# Mutations in a minibinder against an Aneurinibacillus DUF4399 protein

The target is a DUF4399 domain-containing protein from Aneurinibacillus.

Target sequence: MNKTIMCGLMIALAFMFAGCQGQMPKALPEQPEESREVLAQSPSLAVSHSIEGNTVYLTFLTRNFMYVPEGATELRYGEGHVHVRVDGKLSRVYANNFKVGNLTPGAHTFEVELVRNNGNPYPNTKITFTITIKQSQTS

Starting binder sequence: PSAQTYFEIMEGYGKRIEDEDEKFDFFALYNRYQQLFEQAKPQSPEAGQRVLRELLRVLEQQFGEGFAEYVRRELAAQ

Structure prediction before any mutation:
């Protein structure tokens, strides 16, 4: 699929290349996965949260990223899931939200990060913050 | 008003943003500067306050009078 559709339209542009003519090297065949990853926009993450009593609800806002189901093993750039660490305890999250219940009163450290299917992190996506749970809070 | 009060107000504004791209932009800046504040404050109260003022300035510059008015209104309600 489908930049080819553009072709009919983009001939004029394609070049720009015409400043040089049709003897420019043709578009290369698909490059190795590493080269494609360099050319694609990198995934990015922002996080919002809300606190209800001893429970934290996280919402993950993402760009250039697509969640894939648990168990997927193919490594496609921009696909993966979220690692959430609460006080060091890892949860793997395959959706854009996560509930952390039964937190004790006091400060808790949250780390949230986008990862590939094999768990390797996407660079520059780690967000760390602290949430304080109040004692005796009733809503 | 404490720094915590400002962070709570700013987060409240961000959650109300309806446009997904604007909401992402808000929380990306917010997450970054909150981290910087947490790193700066132990060095000195002045360092933390400079980070907080810069965050407020950048958010007002990017989100405009709607942000500024929301912050003023929420501070007055303290």
């Amino acid at each position: 699929m489908n930049k080819t559709i553009m072709c009919g339209l983009m001939i004029a542009l394609a070049f720009m290349f015409a400043g040089c003519q049709g003897q420019m090297p043709k578009a290369l065949p698909e490059q190795p996965e590493e080269s494609r990853e360099v050319l694609a926009q990198s995934p990015s993450l922002a996080v919002s949260h809300s606190i209800e009593g001893n429970t934290v609800y996280l919402t993950f806002l993402t760009r250039n990223f697509m969640y894939v189901p648990e168990g997927a093993t193919e490594l496609r750039y921009g696909e993966g899931h979220v690692h959430v660490r609460v006080d060091g305890k890892l949860s793997r999250v395959y959706a854009n939200n996560f509930k952390v219940g039964n937190l004790t009163p006091g400060a808790h450290t949250f780390e949230v990060e986008l990862v590939r299917n094999n768990g390797n992190p996407y660079p520059n996506t780690k967000i760390t913050f602290t949430i304080t749970i109040k004692q005796s809070q009733t809503s | 008003p404490s720094a915590q009060t400002y962070f709570e107000i700013m987060e409240g504004y961000g959650k109300r943003i309806e446009d997904e791209d604007e909401k992402f932009d808000f929380f990306a800046l917010y997450n970054r500067y909150q981290q910087l504040f947490e790193q700066a404050k132990p060095q000195s109260p002045e360092a933390g306050q400079r980070v907080l003022r810069e965050l407020l300035r950048v958010l007002e510059q990017q989100f405009g009078e709607g942000f500024a008015e929301y912050v003023r209104r929420e501070l007055a309600a303290q």

Every structure and binding outcome here is a prediction drawn from a computed model of the interface, and none is a measurement.

## Lys23 to Glu

The starting design serves as the current lead. In its second helix, Lys23 rests against Leu61, a strand residue of the target. Mutating Lys23 to Glu gives a much poorer predicted binder.

The mutant has no reliable modelled placement on the target, so its contacts cannot be read. Glu is shorter than Lys and opposite in charge, and it may be unwelcome beside a leucine and among the binder's acidic Asp21, Glu22 and Asp25.

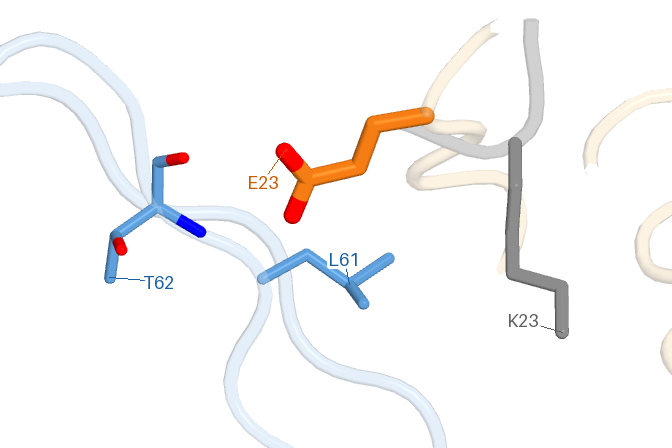
Lys23 to Glu near target Leu61 and Thr62, with the mutant laid onto the earlier pose, the old side chain in gray, the new one in orange and target residues in blue. Throughout, dashed lines are the polar contacts of just the one model drawn; only those that persist from model to model count as bonds in the text.

## Phe24 to Glu

The binder's Phe24, also in the second helix, lies across target Ser44, Leu45 and Ala46 on one strand and Leu61, Thr62 and Arg63 on another. With Phe24 changed to Glu, the design is a far poorer predicted binder.

Glu24 hydrogen-bonds to Ser44, forms a salt bridge with Arg63 and still touches Leu61, while binder Glu38 gains contact with target Phe129. Packing against Leu45, Ala46 and Thr62 is lost. The new polar bonds apparently cannot replace broad nonpolar coverage of the strands.

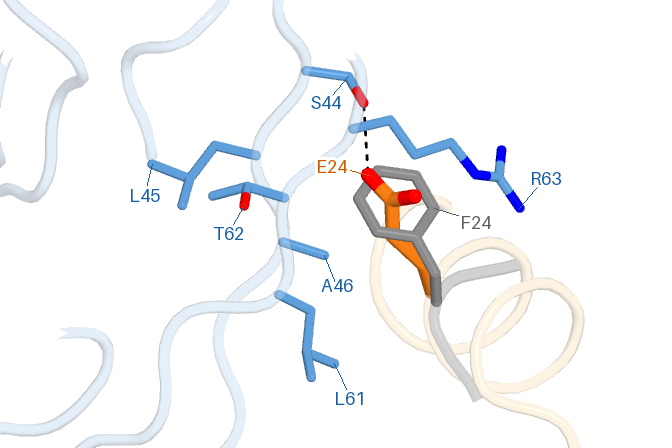
Phe24 to Glu, with target Ser44 to Ala46 and Leu61 to Arg63.

## Gln35 to Leu

Farther along the second helix, Gln35 only grazes target Thr128. The Gln35 to Leu mutant is about as good a predicted binder as the current lead, and it is not kept.

Leu35 grazes the same threonine, and binder Glu38 comes to rest against target Phe129. A hydrophobic side chain probably gains little when so little of it meets the target.

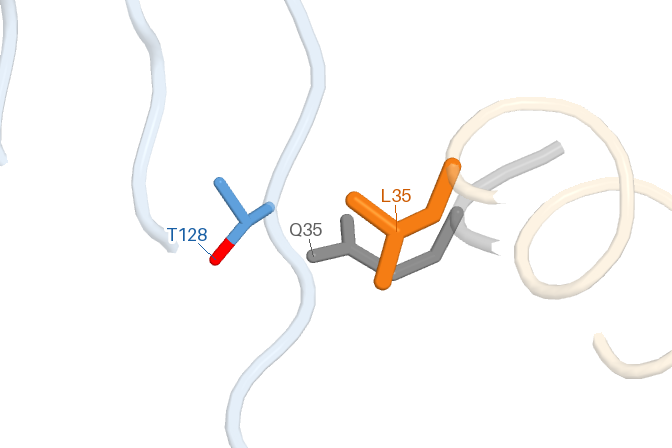
Gln35 to Leu beside target Thr128.

## Phe24 to Pro

The mutation of Phe24 to Pro replaces the ring that spans the target's Ser44 to Ala46 and Leu61 to Arg63 segments. The result is a much poorer predicted binder.

The binder shifts on the target, Pro24 touches only Leu61, and binder Asp21 loses its salt bridge with target Arg63. Proline is probably too compact to cover the patch. It also lacks a backbone amide hydrogen and may disturb the local shape of the helix.

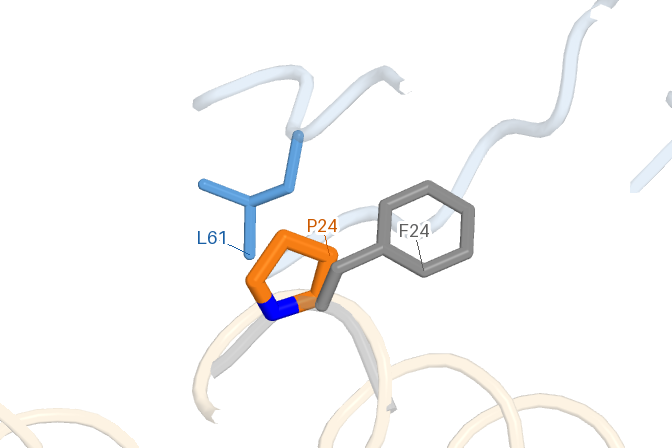
Phe24 to Pro near target Leu61, with the old binder laid onto the new pose.

## Phe24 to Asp

Phe24 to Asp puts a short acid where the ring meets target Leu45, Ala46, Leu61 and their neighbours. This mutant is a far poorer predicted binder than the current lead.

The model cannot place it on the target with confidence. As with Glu, the likely trouble is lost nonpolar surface, together with a charge that is costly to remove from water.

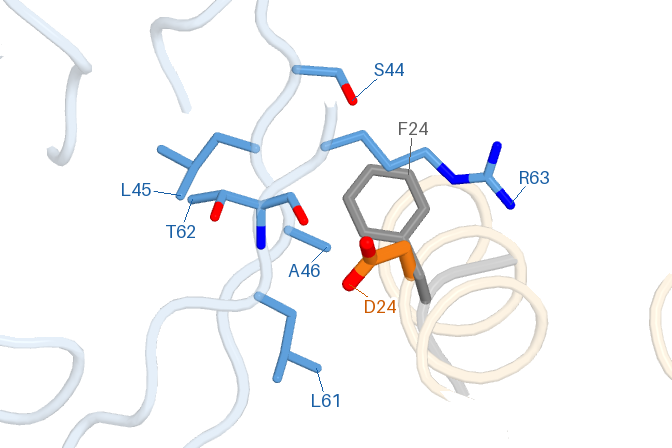
Phe24 to Asp, with target Ser44 to Ala46 and Leu61 to Arg63.

## Asn31 to Arg

Asn31, in the binder's second helix, hydrogen-bonds to the backbone of target Val47 and lies against Ile127. Changing Asn31 to Arg makes the design a much poorer predicted binder.

Arg31 keeps both interactions, adds a hydrogen bond to target His49 and reaches Phe129, so the contacts alone do not explain the decline. One possibility is that a long, charged side chain fits awkwardly in a space suited to a compact amide.

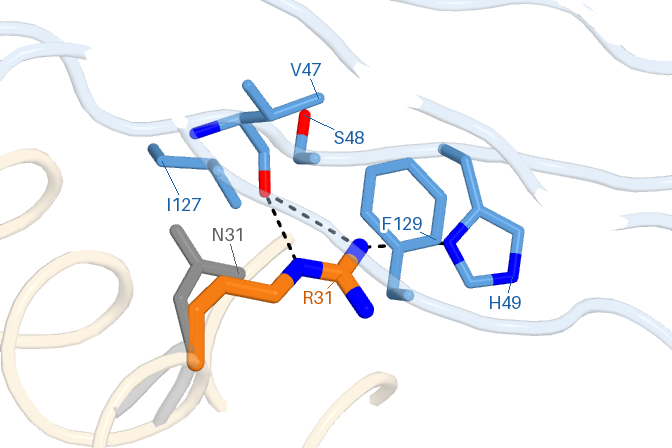
Asn31 to Arg among target Val47, Ser48, His49, Ile127 and Phe129, with the old binder laid onto the new pose.

## Lys23 to His

Lys23 to His alters the binder residue that leans on target Leu61. The mutant is neither a better nor a poorer predicted binder to any clear degree, and the current lead stands.

His23 leans on Leu61 in turn. Since histidine is mostly uncharged at neutral pH, the position seems not to need a full positive charge, and another polar, nonacidic side chain can serve.

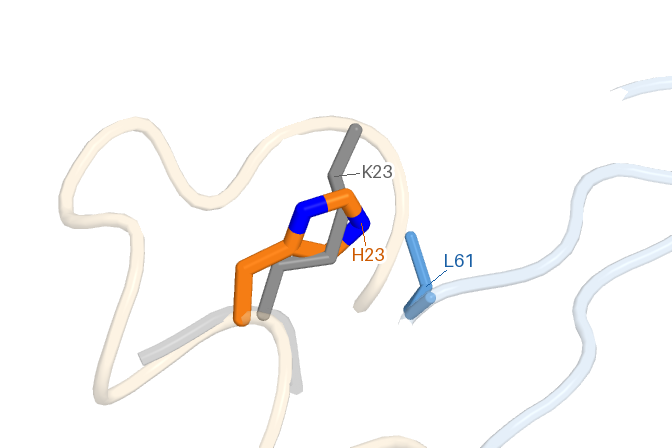
Lys23 to His beside target Leu61.

## Phe24 to Ala

Phe24 to Ala leaves a methyl group in place of the side chain that covers the target strands around Ala46 and Leu61. A far poorer predicted binder results.

Ala24 makes only glancing contact with target Ala46, Leu61 and Arg63. Alanine suits a helix and brings no charge, so this mutant points most directly to lost packing as the cause.

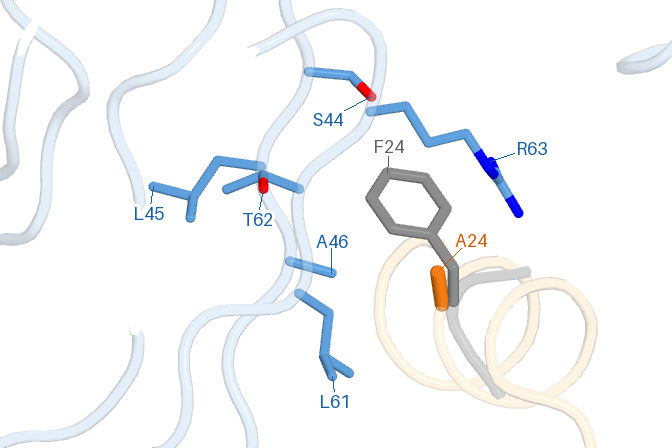
Phe24 to Ala, with target Ser44 to Ala46 and Leu61 to Arg63.

## Phe24 to Lys

The Phe24 to Lys mutation substitutes a long, basic chain for the ring that touches target Leu61, Arg63 and the adjacent strand. The design becomes a much poorer predicted binder.

No dependable arrangement of the complex emerges. Lysine has reach, but its charged tip would sit on a partly nonpolar patch and close to the like charge of Arg63. Charge of either sign appears unsuitable here.

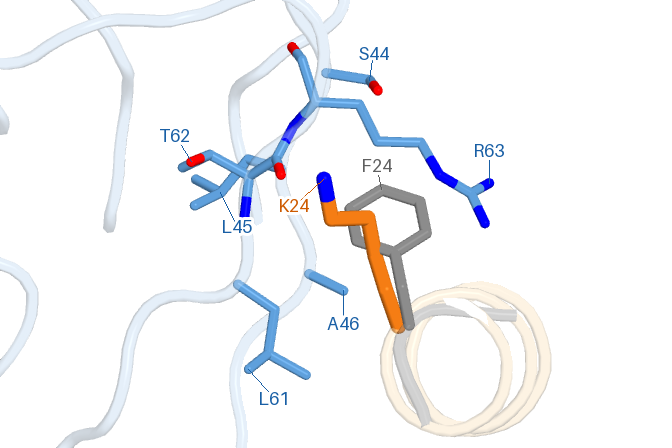
Phe24 to Lys, with the mutant laid onto the earlier pose near target Ser44 to Ala46 and Leu61 to Arg63.

## Asp21 to Val

At the start of the binder's second helix, Asp21 engages target Arg63 through a salt bridge and a backbone hydrogen bond. The Asp21 to Val mutant is a far poorer predicted binder.

Its position on the target is uncertain. Valine cannot form the salt bridge, and it would also lose any help that aspartate gives in capping the helix. This mutant does not separate those explanations.

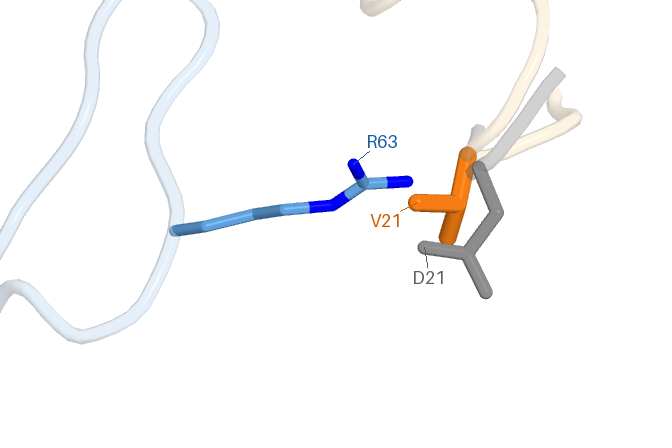
Asp21 to Val near target Arg63, with the mutant laid onto the earlier pose.

## Asn31 to Leu

Asn31 to Leu exchanges the amide that bonds to the target's Val47 backbone and touches Ile127 for a hydrocarbon of similar size. Compared with the current lead, this is a much poorer predicted binder.

Both original interactions disappear, and Leu31 and binder Gln35 settle against target Phe129. The lost hydrogen bond may matter, but Arg kept that bond and also fared badly. Together the mutants suggest that the site needs a side chain both compact and polar.

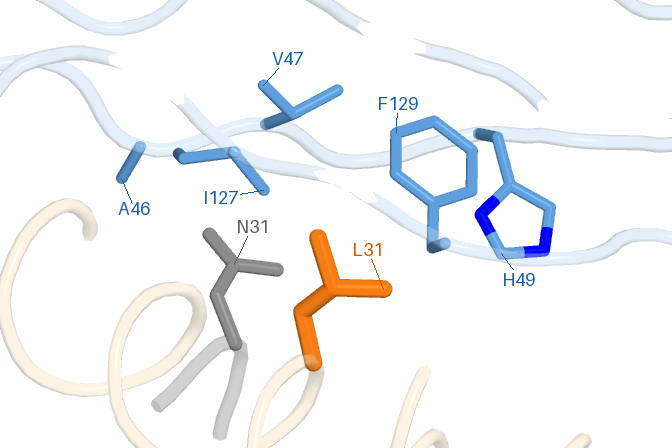
Asn31 to Leu among target Ala46, Val47, His49, Ile127 and Phe129.

## Glu22 to Gln

Glu22 lies early in the binder's second helix and has no lasting contact with the target. Mutating Glu22 to Gln yields a better predicted binder, which becomes the current lead.

Gln22 also stays clear of the target, so direct contacts do not account for the gain. Removing a negative charge between binder Asp21 and Asp25 might ease local repulsion and steady the segment that faces target Arg63.

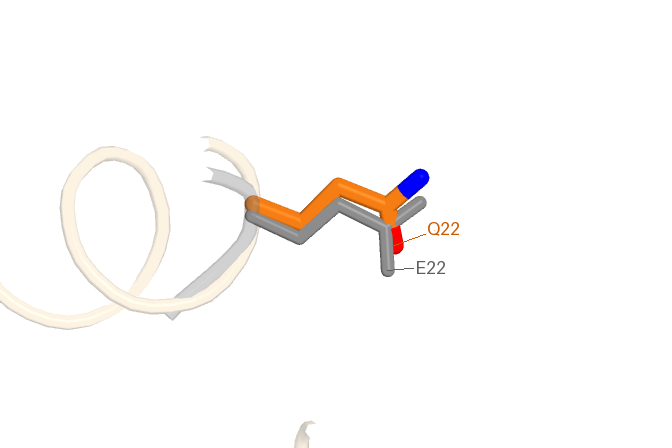
Glu22 to Gln, with no target residue near enough to be drawn.

## Phe24 to Val

In the current lead, which now carries Gln22, Phe24 still spans target Ser44 to Ala46 and Leu61 to Arg63. Changing Phe24 to Val gives a far poorer predicted binder.

Val24 packs against Arg63 alone, although binder Glu38 picks up contact with target Phe129. Being hydrophobic is evidently not enough. A short, branched side chain seems unable to stretch across both strands.

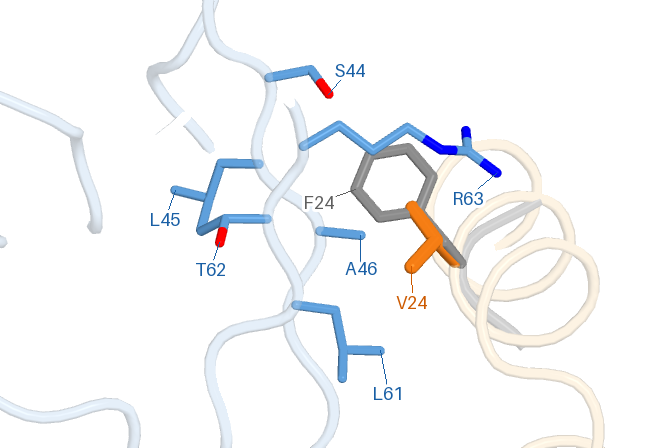
Phe24 to Val, with target Ser44 to Ala46 and Leu61 to Arg63.

## Gln34 to Arg

Gln34, in the second helix, brushes target Phe129. With Gln34 changed to Arg, the design is a better predicted binder, and it takes over as the current lead with both Gln22 and Arg34.

Arg34 makes only faint contact with target Thr130, and binder Glu11 loses a hydrogen bond to the backbone of target His49. These changes offer no clear explanation. Arg34 sits one helical turn from binder Glu38 and could stabilize the helix by pairing with it, but that is conjecture.

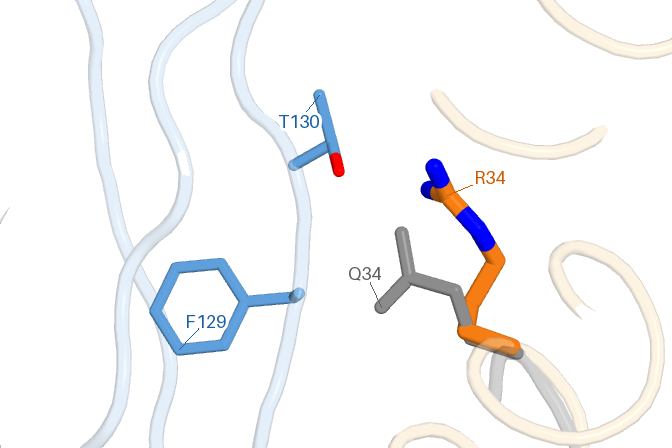
Gln34 to Arg near target Phe129 and Thr130.

## Glu11 to Gln

Glu11 belongs to the binder's first helix and, in the current lead, only just reaches target His49. The Glu11 to Gln mutant is a comparable predicted binder and is not carried forward.

Gln11 lies against His49 and hydrogen-bonds to both its side chain and its backbone. An amide can donate as well as accept hydrogen bonds, but these may do little more than replace bonds to water.

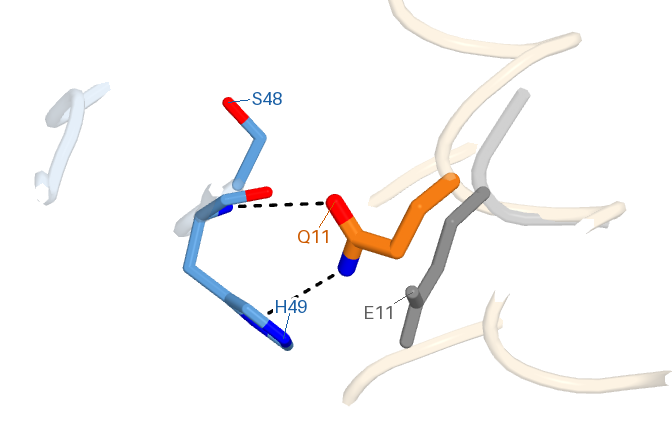
Glu11 to Gln beside target Ser48 and His49.

## Lys23 to Phe

Lys23 to Phe places a nonpolar ring at the binder position that touches target Leu61. The outcome is a much poorer predicted binder.

Phe23 still touches Leu61, while at the other end of the interface binder Glu38 loses its hydrogen bonds to the side chain and backbone of target Thr130. The local contact does not explain the result. Because His is tolerated, a ring as such is unlikely to be the problem, and the larger, wholly nonpolar one may alter how the helix sits.

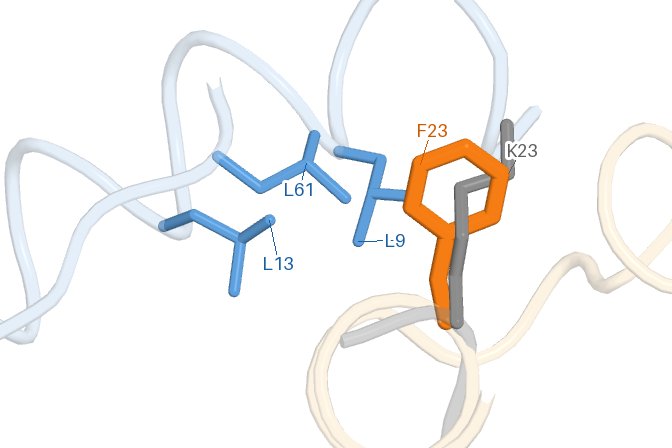
Lys23 to Phe with target Leu9, Leu13 and Leu61, with the old binder laid onto the new pose.

## Asp25 to Glu

Asp25, in the binder's second helix, forms a salt bridge with target Arg63. Lengthening Asp25 to Glu leaves an essentially equivalent predicted binder, so the current lead keeps Asp.

Glu25 preserves the salt bridge and also packs against Arg63, whose flexible side chain can probably accommodate either acid. Binder Glu38 again loses its hydrogen bonds to target Thr130, which suggests that their loss alone does not explain the Phe23 result.

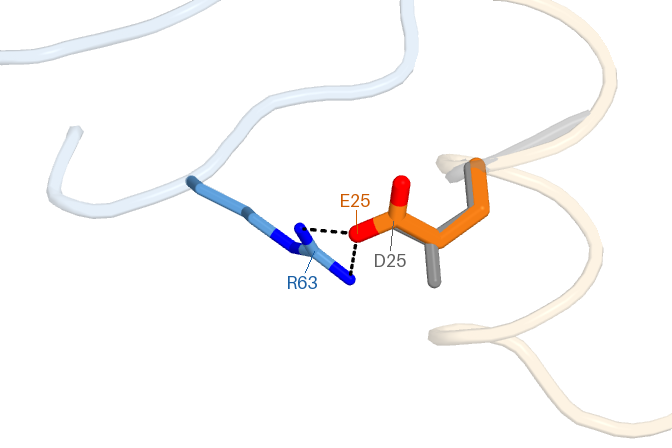
Asp25 to Glu beside target Arg63.

## Tyr13 to Phe

Tyr13, in the binder's first helix, makes no sustained contact with the target. The Tyr13 to Phe mutant roughly matches the current lead as a predicted binder and is set aside.

Phe13 does not engage the target either. The mutation removes only a hydroxyl group, and the remaining ring presumably fills the same role within the binder.

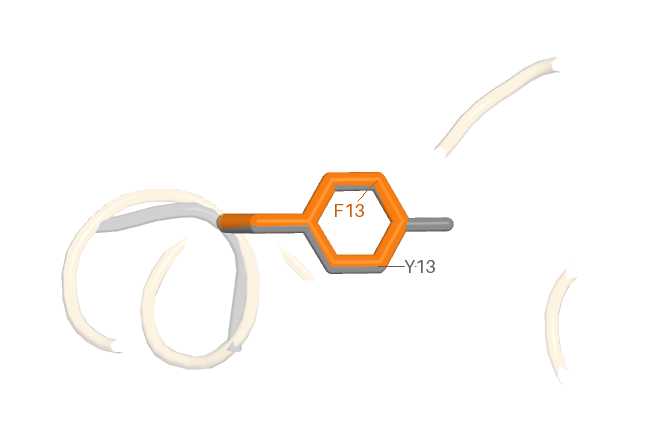
Tyr13 to Phe, with no target residue close enough to appear.

## Phe24 to Met

Phe24 to Met puts a flexible, sulfur-containing chain in place of the ring that covers target Ser44 to Ala46 and Leu61 to Arg63. This mutant is about as good a predicted binder as the current lead, which retains Phe.

Met24 packs against all the same target residues. The site therefore appears not to require an aromatic ring. Phe and Met share a nonpolar character and enough reach to span both strands, a combination missing from the other residues tried here.

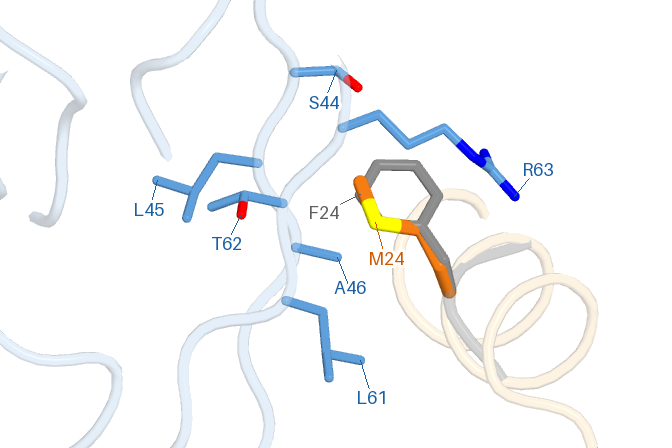
Phe24 to Met, with target Ser44 to Ala46 and Leu61 to Arg63.

## The final design

The best design carries the mutations Glu22 to Gln and Gln34 to Arg. It is a far better predicted binder than the starting design, and its interface is modelled with confidence.

Final binder sequence: PSAQTYFEIMEGYGKRIEDEDQKFDFFALYNRYRQLFEQAKPQSPEAGQRVLRELLRVLEQQFGEGFAEYVRRELAAQ

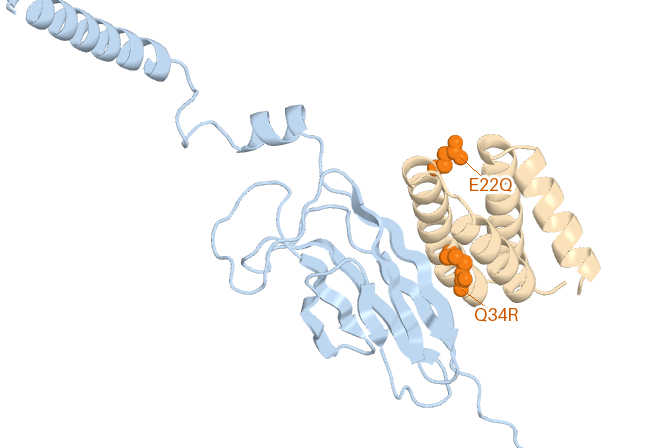
The whole final complex, with the target in pale blue, the binder in pale orange and the side chains that differ from the start as orange spheres.

## What this target wants from a binder

The predictions favor a helix laid across the target's strands and anchored by a large nonpolar side chain at binder position 24. Phe or Met there covers target Ser44 to Ala46 and Leu61 to Arg63, while short side chains, proline and charged residues are strongly disfavored. Nearby, binder Phe27 rests on target Ser48 and Leu61, although no mutant tests it.

Around this anchor, the models favor acids facing target Arg63: Asp at binder position 21, where Val is disfavored, and Asp or Glu at position 25. Position 23, beside target Leu61, accepts Lys or His, but Glu and Phe are best avoided. Position 31 favors the compact, polar Asn over Arg or Leu, bonding to the target's Val47 backbone and touching Ile127.

At the edges of the final interface, binder Lys15 hydrogen-bonds to the backbone of target His49, Gln35 packs against Ile127 and Thr128 and bonds to the latter's backbone, and Glu38 bonds to Thr130. The mutations tried at binder positions 11, 13 and 35 make little difference, and extra contacts alone are a poor guide to predicted binding. The predictions favor preserving the central packing and its polar partners, with Gln at position 22 and Arg at position 34, where gains come with little or no direct contact with the target.